# Mutating a minibinder against a Hymenobacter T9SS protein

The target is the T9SS C-terminal target domain-containing protein from Hymenobacter rubripertinctus.

Target sequence: MGRTVQVPGCQGYYFTVYPNPAQEEVTVASQSAAARLTEARTTVASDFDVTLYNGQGKALRQGRSQNGQLRLNLRGLRPGLYQIRARQGNKWENHQLQITQ

Starting minibinder: MLREIIEYIRRLSKDGYVIVQDRNGMKRMTINQFVKYFKRYLRKGFRIVKLKYDKKMGILLVLLYSKKEERYLLIPIFKSKKGVFIQVPPLR

This is the structural model for those sequences.
């Protein structure tokens, strides 16, 4: 399965996770949130759920986006490699996140 | 808009290098090499449609749009302790 992805997003990416590496906060944004950067407030963004897992699969942070974007607080987490799973309906993406300090 | 992006990167990168991060990993390159790499997005039909600076996070967000694919791409640019990072989505 490894080549998937297609890159998260549809051309691979449905979501953008930044910054990566991250220190105290990370943003998960959908393509519709990117569209809002160029359009008036009438653009509708579909929301999605995000879970942050450690390297052993334990869920550490969870949230639901607002306006196609979610900012997750990383304070209190040790530096290392983590996984972000973003889900919108039946579409899922996993992103590897490096937390540094 | 490309010129503004390059000027921003040059202000952040004192050694003239950036770290370009994609699905395959990270590659360090000169700013000129990055410009050549970035033009591949333009040749694929993407246009730079917006630059937005996120002051809280210190990140320049470069937004591209392709009318052919009806799709946006987002390229974050930021400085960290290891250098200036540019996160690029794959072309395809």
């Amino acid at each position: 399965m490894g080549r998937t992805v297609q890159v998260p997003g549809c051309q691979g990416y449905y979501f953008t996770v930044y910054p990566n590496p991250a220190q105290e906060e990370v943003t998960v944004a959908s393509q519709s949130a990117a569209a809002r950067l160029t359009e008036a407030r009438t653009t509708v963004a579909s929301d999605f759920d995000v879970t942050l897992y450690n390297g052993q699969g334990k869920a550490l942070r969870q949230g639901r986006s607002q306006n196609g974007q979610l900012r997750l607080n990383l304070r209190g987490l040790r530096p290392g490699l983590y996984q972000i799973r973003a889900r919108q309906g039946n579409k899922w993406e996993n992103h590897q996140l490096q937390i540094t300090q | 808009m490309l010129r503004e992006i390059i000027e921003y990167i040059r202000r952040l990168s004192k050694d003239g290098y950036v770290i370009v991060q994609d699905r395959n990993g990270m590659k360090r390159m000169t700013i000129n090499q990055f410009v050549k790499y970035f033009k591949r997005y333009l040749r694929k039909g993407f246009r730079i449609v917006k630059l937005k600076y996120d002051k809280k996070m210190g990140i320049l967000l470069v937004l591209l749009y392709s009318k052919k694919e009806e799709r946006y791409l987002l390229i974050p640019i930021f400085k960290s302790k290891k250098g200036v990072f540019i996160q690029v989505p794959p072309l395809r």

All structures are computed, and every effect described rests on a model's assessment of the interface rather than on measurement.

## Leucine 63 to methionine, lysine 81 to serine

The binder's Leu63 rests against the target's helical Ala34 and Thr38, while its Lys81 grazes target Gln101. Do these mutations strengthen or weaken the complex?

Prediction: They weaken it, so the starting design remains the reference. Met63 trades target Ala34 for Leu37, which binder Lys50 releases, and Ser81 makes no lasting contact. The longer methionine may fit the helix poorly, though neither mutation is tested alone.

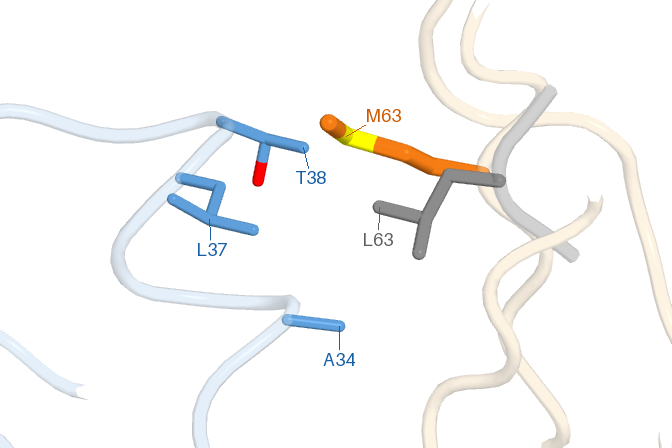
Leucine 63 to methionine near target Ala34, Leu37 and Thr38, with the old side chain gray, the new one orange and target residues blue. Dashes in these pictures mark polar contacts in a single prediction; some don't hold up in repeat predictions, and the text doesn't count them.

## Lysine 50 to leucine

Binder Lys50 leans on target Leu37. In which direction does leucine shift affinity?

Prediction: Neither direction; affinity is likely unchanged, and the reference stays. Leu50 touches target Leu37 and Thr38, and binder Arg23 gains a hydrogen bond to target Tyr13. These additions apparently count for little.

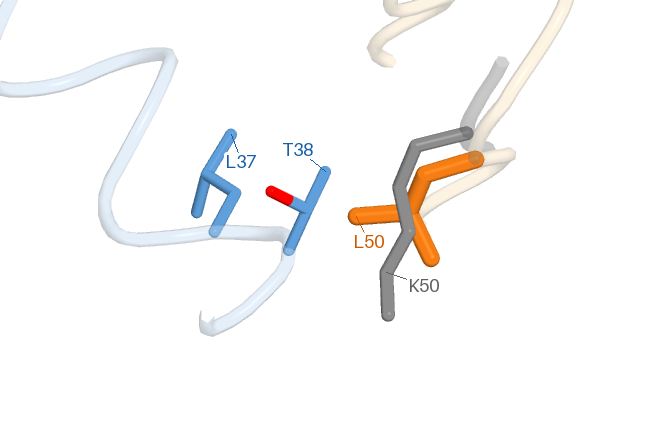
Lysine 50 to leucine, beside target Leu37 and Thr38.

## Isoleucine 9 to methionine, glutamine 87 to glutamate

Binder Ile9 has no stable target contact, while strand residue Gln87 hydrogen-bonds to the target backbone at Val17 and Asn20. Would this mutant be a gain or a loss for binding?

Prediction: A loss. Glu87 keeps the Asn20 bond, meets target Cys10 and Tyr18, and forms a backbone hydrogen bond with target Gln11. A negative charge near the target backbone may be costly, although Met9, still without contacts, could contribute.

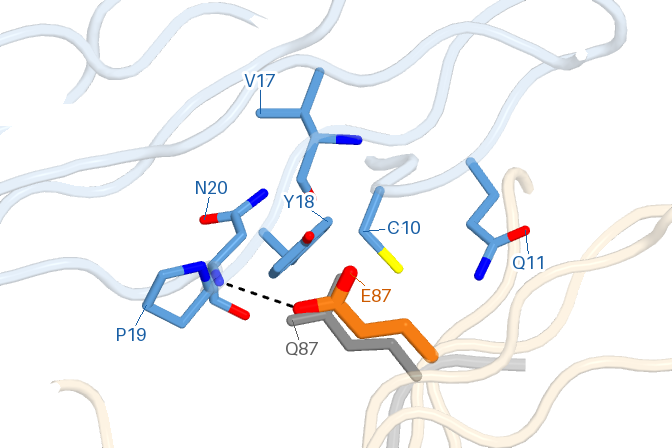
Glutamine 87 to glutamate, among target Cys10, Gln11, Val17, Tyr18 and Asn20.

## Tyrosine 72 to glutamate

Binder Tyr72 covers target Ala34 and Ala35 and hydrogen-bonds to Thr38. Tighter or looser binding with glutamate?

Prediction: Looser. The mutant cannot be placed reliably, so its contacts are unknown. A charged side chain probably substitutes poorly for a ring lying over two alanines.

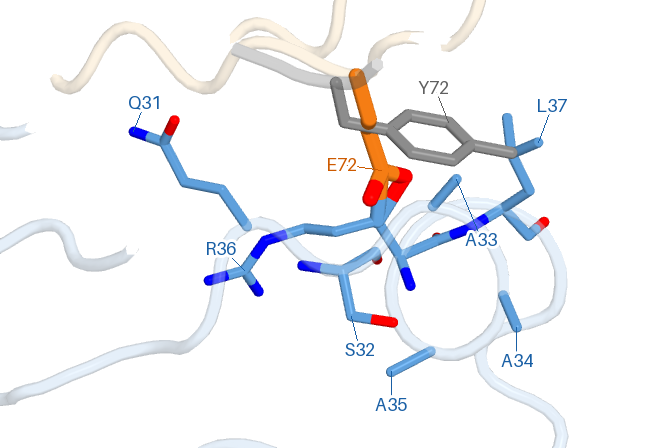
Tyrosine 72 to glutamate, with target Gln31 through Leu37.

## Lysine 50 to glycine, glutamate 69 to methionine

Binder Lys50 touches target Leu37, while the binder's loop residue Glu69 has no steady partner. What is the verdict: tighter, looser or the same?

Prediction: About the same, and neither mutation is kept. Neither new residue engages the target, though binder Gln21 reaches target Cys10, and binder Arg23 and Arg92 reach target Tyr13. The lysine seems dispensable.

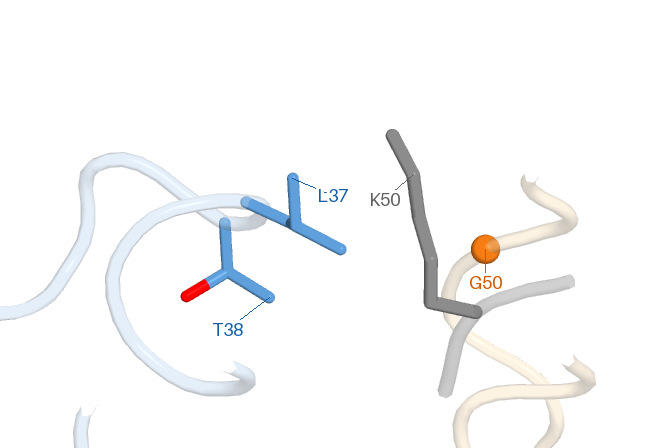
Lysine 50 to glycine, near target Leu37 and Thr38.

## Leucine 74 to methionine, phenylalanine 78 to valine

Along one binder strand, Leu74 meets target Thr16 and Phe78 meets target Pro19. Is binding gained or reduced?

Prediction: Neither; it is essentially unchanged, and the reference stands. The binder shifts, Met74 adds target Ala29 and Ala34, and Val78 retains Pro19. Contacts lost by binder Gln21 and Lys50 may offset the additions.

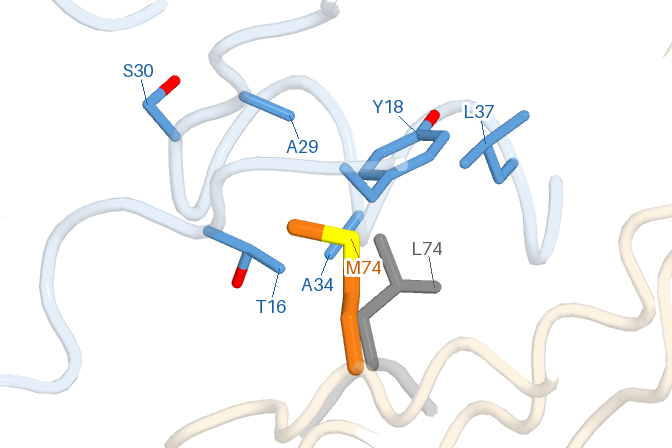
Leucine 74 to methionine, near target Thr16, Ala29 and Ala34.

## Lysine 56 to arginine

Lys56, in a binder loop, sits near the target's similarly charged Arg71. Does arginine strengthen or weaken the complex?

Prediction: It strengthens it, and this mutant becomes the reference. Arg56 remains near that positive charge but forms a salt bridge with target Glu25, probably thanks to its longer reach. Binder Pro89 also picks up target Gln11.

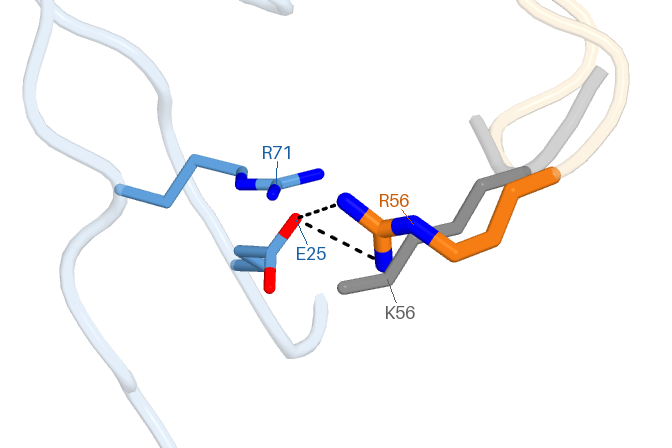
Lysine 56 to arginine, with target Glu25 and Arg71.

## Threonine 30 to serine, glutamine 87 to glutamate

Binder Thr30 lacks a steady contact, while Gln87 bonds to the backbone of target Val17 and Asn20. Which way does affinity move?

Prediction: Downward; affinity likely drops sharply. Ser30 remains unengaged, and Glu87 lies against target Cys10 and Tyr18, retaining the Asn20 bond. Two setbacks sharing this glutamate cast suspicion on its charge, without isolating it.

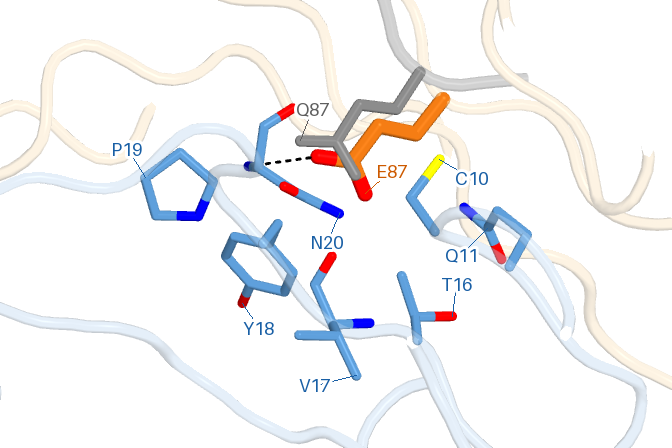
Glutamine 87 to glutamate, beside target Cys10, Val17, Tyr18 and Asn20.

## Leucine 63 to lysine

From a binder strand, Leu63 contacts target Ala34 and Thr38. Would lysine be a gain or a loss?

Prediction: A large loss. Lys63 touches Ala34 and hydrogen-bonds to its backbone, but binder Lys50 and Lys52 leave target Leu37, and binder Leu74 leaves target Thr16. This largely nonpolar patch probably accommodates charge badly.

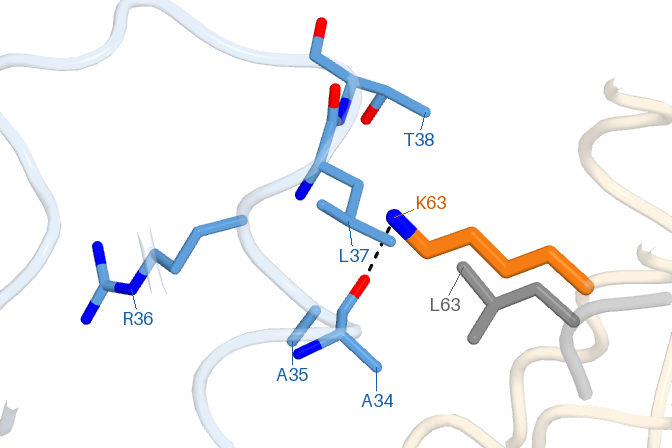
Leucine 63 to lysine, against target Ala34 through Thr38.

## Lysine 52 to alanine, leucine 63 to asparagine

Binder Lys52 touches target Leu37, and binder Leu63 touches Ala34 and Thr38 on the same helix. Tighter or looser after both mutations?

Prediction: Looser. Neither replacement keeps a steady contact. Reduced coverage of the helix is the likely cause, with each mutation's share unknown.

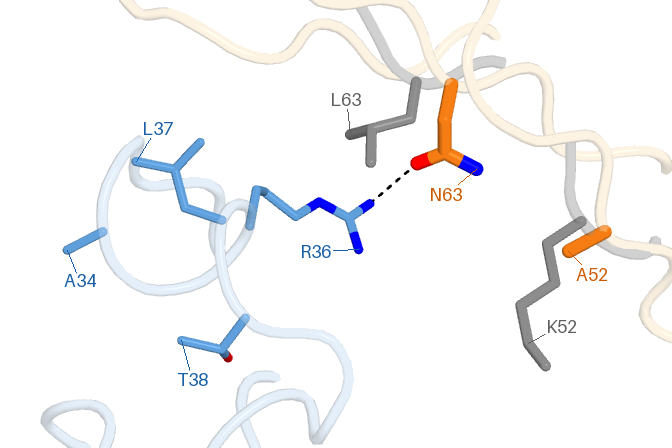
Leucine 63 to asparagine and lysine 52 to alanine, near target Ala34, Leu37 and Thr38.

## Isoleucine 59 to leucine

Binder strand residue Ile59 nestles against target Tyr18 and Pro19. Give a verdict on leucine: tighter, looser or the same?

Prediction: Looser. Leu59 has the same partners, so the contacts do not explain the result. Isoleucine's branching near the backbone may suit the strand better.

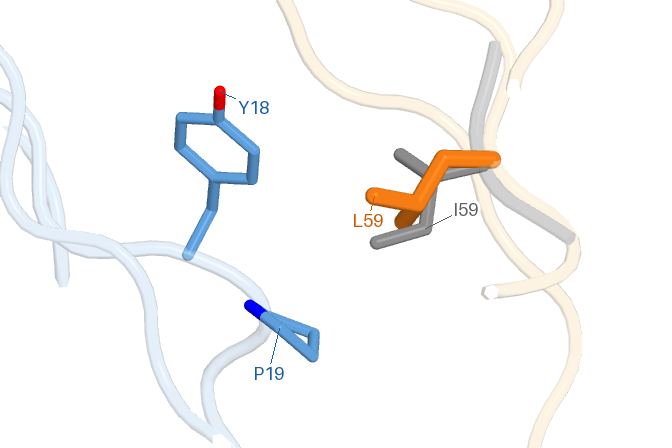
Isoleucine 59 to leucine, with target Tyr18 and Pro19.

## Methionine 26 to glutamate, glutamine 87 to asparagine

Binder Met26 has no lasting contact, while Gln87 bonds to the target backbone at Val17 and Asn20. Is binding gained or reduced?

Prediction: Gained, and both mutations join Arg56 in the reference. Asn87 keeps only the Asn20 bond, and Glu26 stays unengaged. The binder shifts, bringing its Phe78 onto target Asn20 while losing a hydrogen bond from Gln21 and contacts from Lys50 and Pro89. A shorter neutral amide may seat better, but either mutation could be responsible.

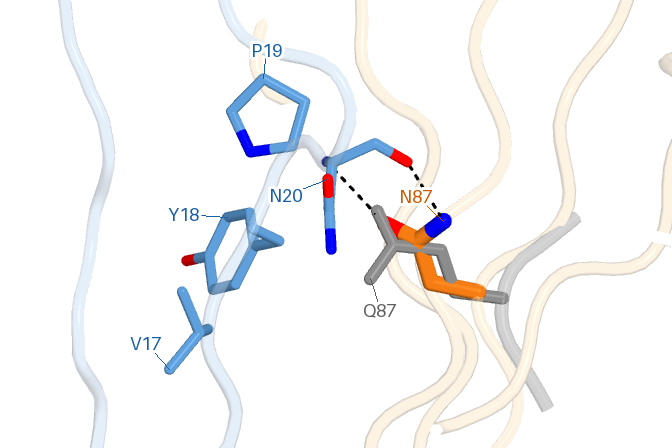
Glutamine 87 to asparagine, along target Val17 through Asn20.

## Leucine 74 to alanine, phenylalanine 78 to lysine

Binder Leu74 now meets target Thr16 and Tyr18, and binder Phe78 spans target Pro19, Asn20 and Pro21. Do these mutations strengthen or weaken the complex?

Prediction: They weaken it greatly, and no trustworthy arrangement emerges. Shrinking one nonpolar side chain and charging the other probably strips this strand of much of its packing.

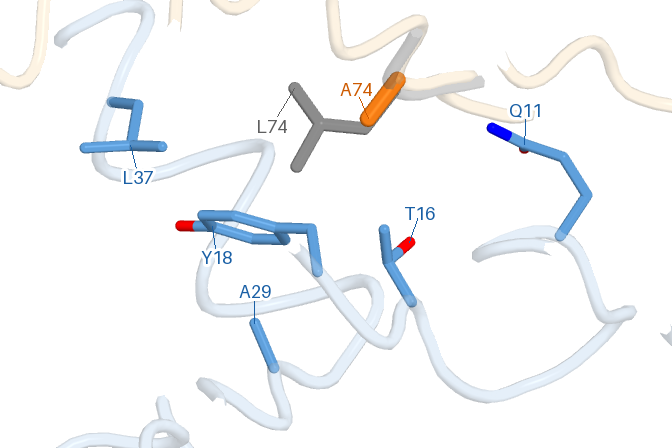
Leucine 74 to alanine, near target Thr16, Tyr18 and Ala29.

## Glutamate 69 to aspartate

Glu69 occupies a binder loop without consistently touching the target. In which direction does aspartate shift affinity?

Prediction: Downward; affinity likely drops. Asp69 has no steady partner either, so contacts offer no explanation.

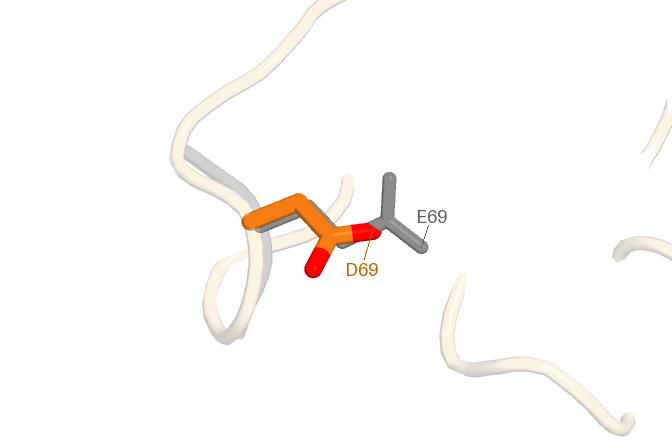
Glutamate 69 to aspartate, with no target residue close enough to show.

## Phenylalanine 85 to glutamine

Binder Phe85 lies against Pro21 in a target loop. Would glutamine be a gain or a loss?

Prediction: A large loss. Gln85 instead hydrogen-bonds to the backbone of target Asn20. The binder shifts and gains some contacts, but its Tyr72 loses target Gln31 and Ala34. Aromatic packing against proline probably helps hold the binder in position.

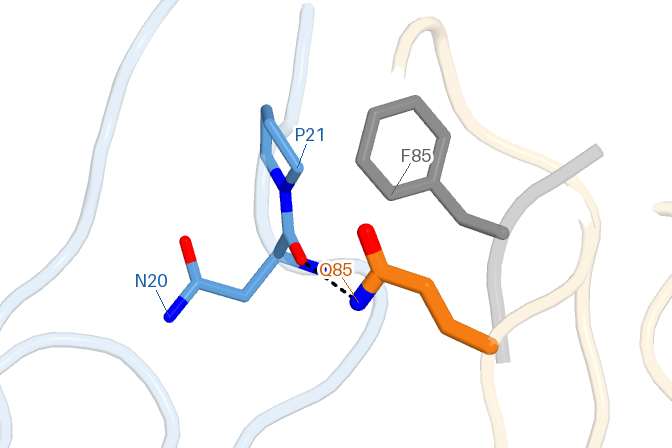
Phenylalanine 85 to glutamine, beside target Asn20 and Pro21.

## Tyrosine 72 to aspartate

Binder Tyr72 covers target Ala34 and Ala35 and now shares a backbone hydrogen bond with target Gln31. Tighter or looser with aspartate?

Prediction: Much looser. As with glutamate, the binder's placement is uncertain, suggesting that an acid cannot replace the ring against this helix.

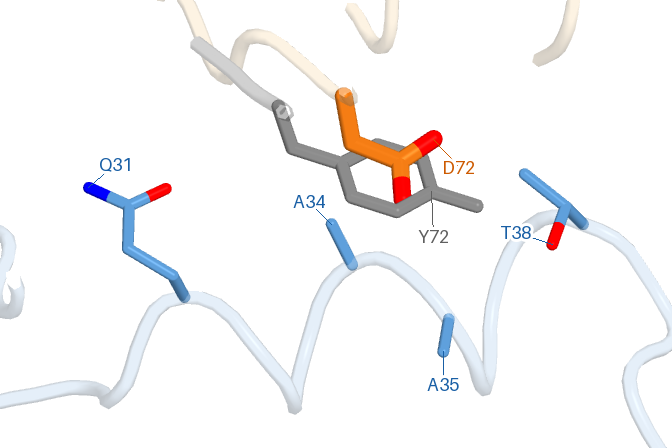
Tyrosine 72 to aspartate, with target Gln31, Ala34, Ala35 and Thr38.

## Glutamine 21 to valine, leucine 63 to valine

In the reference, binder Gln21 touches target Asn20, and binder Leu63 touches target Ala34. What is the verdict on two valines: tighter, looser or the same?

Prediction: Tighter, and both are kept. Val21 only brushes Asn20, while Val63 meets target Leu37 and Thr38. Among other adjustments, binder Leu74 trades target Tyr18 for Ala34. Valine suits strands and may fit the helix compactly, but the two effects cannot be separated.

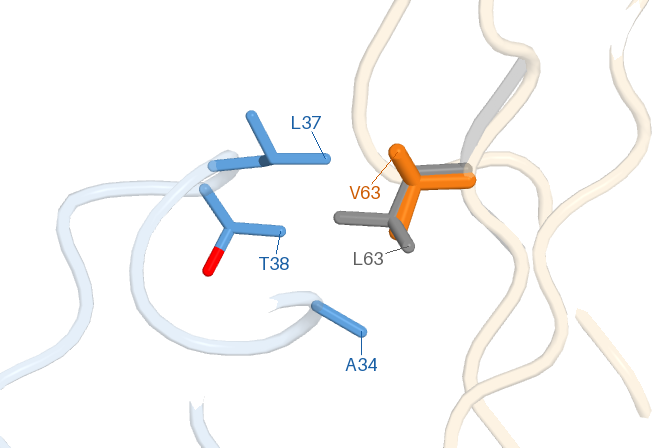
Leucine 63 to valine, near target Ala34, Leu37 and Thr38.

## What the target asks of a binder

This last mutant is the best overall, with far better predicted binding than the start. It carries Val21, Glu26, Arg56, Val63 and Asn87.

Final sequence: MLREIIEYIRRLSKDGYVIVVDRNGEKRMTINQFVKYFKRYLRKGFRIVKLKYDKRMGILLVVLYSKKEERYLLIPIFKSKKGVFINVPPLR

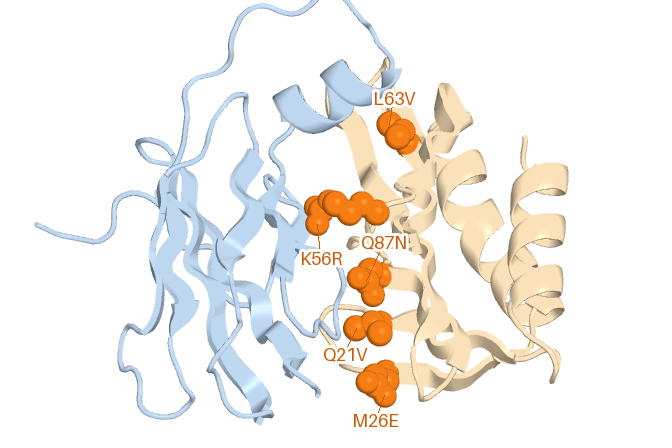
The final complex, with the target pale blue, the binder pale orange and mutated side chains as orange spheres.

The predictions favor nonpolar binder strands covering two target patches. Against the helix bearing Ala34 to Thr38, they favor aromatic Tyr72 and a branched, nonpolar residue at binder position 63. Along target Thr16 to Pro21, they favor binder Ile59, aromatic Phe85 and nonpolar side chains at 74 and 78, where methionine and valine together are tolerated. The preferred polar partners are binder Arg56 for target Glu25 and a neutral amide at binder position 87 for the backbone of target Asn20.

Binder position 50 appears permissive. The predictions argue against acids at 72 and probably 87, lysine and perhaps methionine or asparagine at 63, glutamine at 85, and alanine at 74 combined with lysine at 78. Even conservative mutations deserve caution, since leucine at 59 and aspartate at 69 each lower predicted affinity.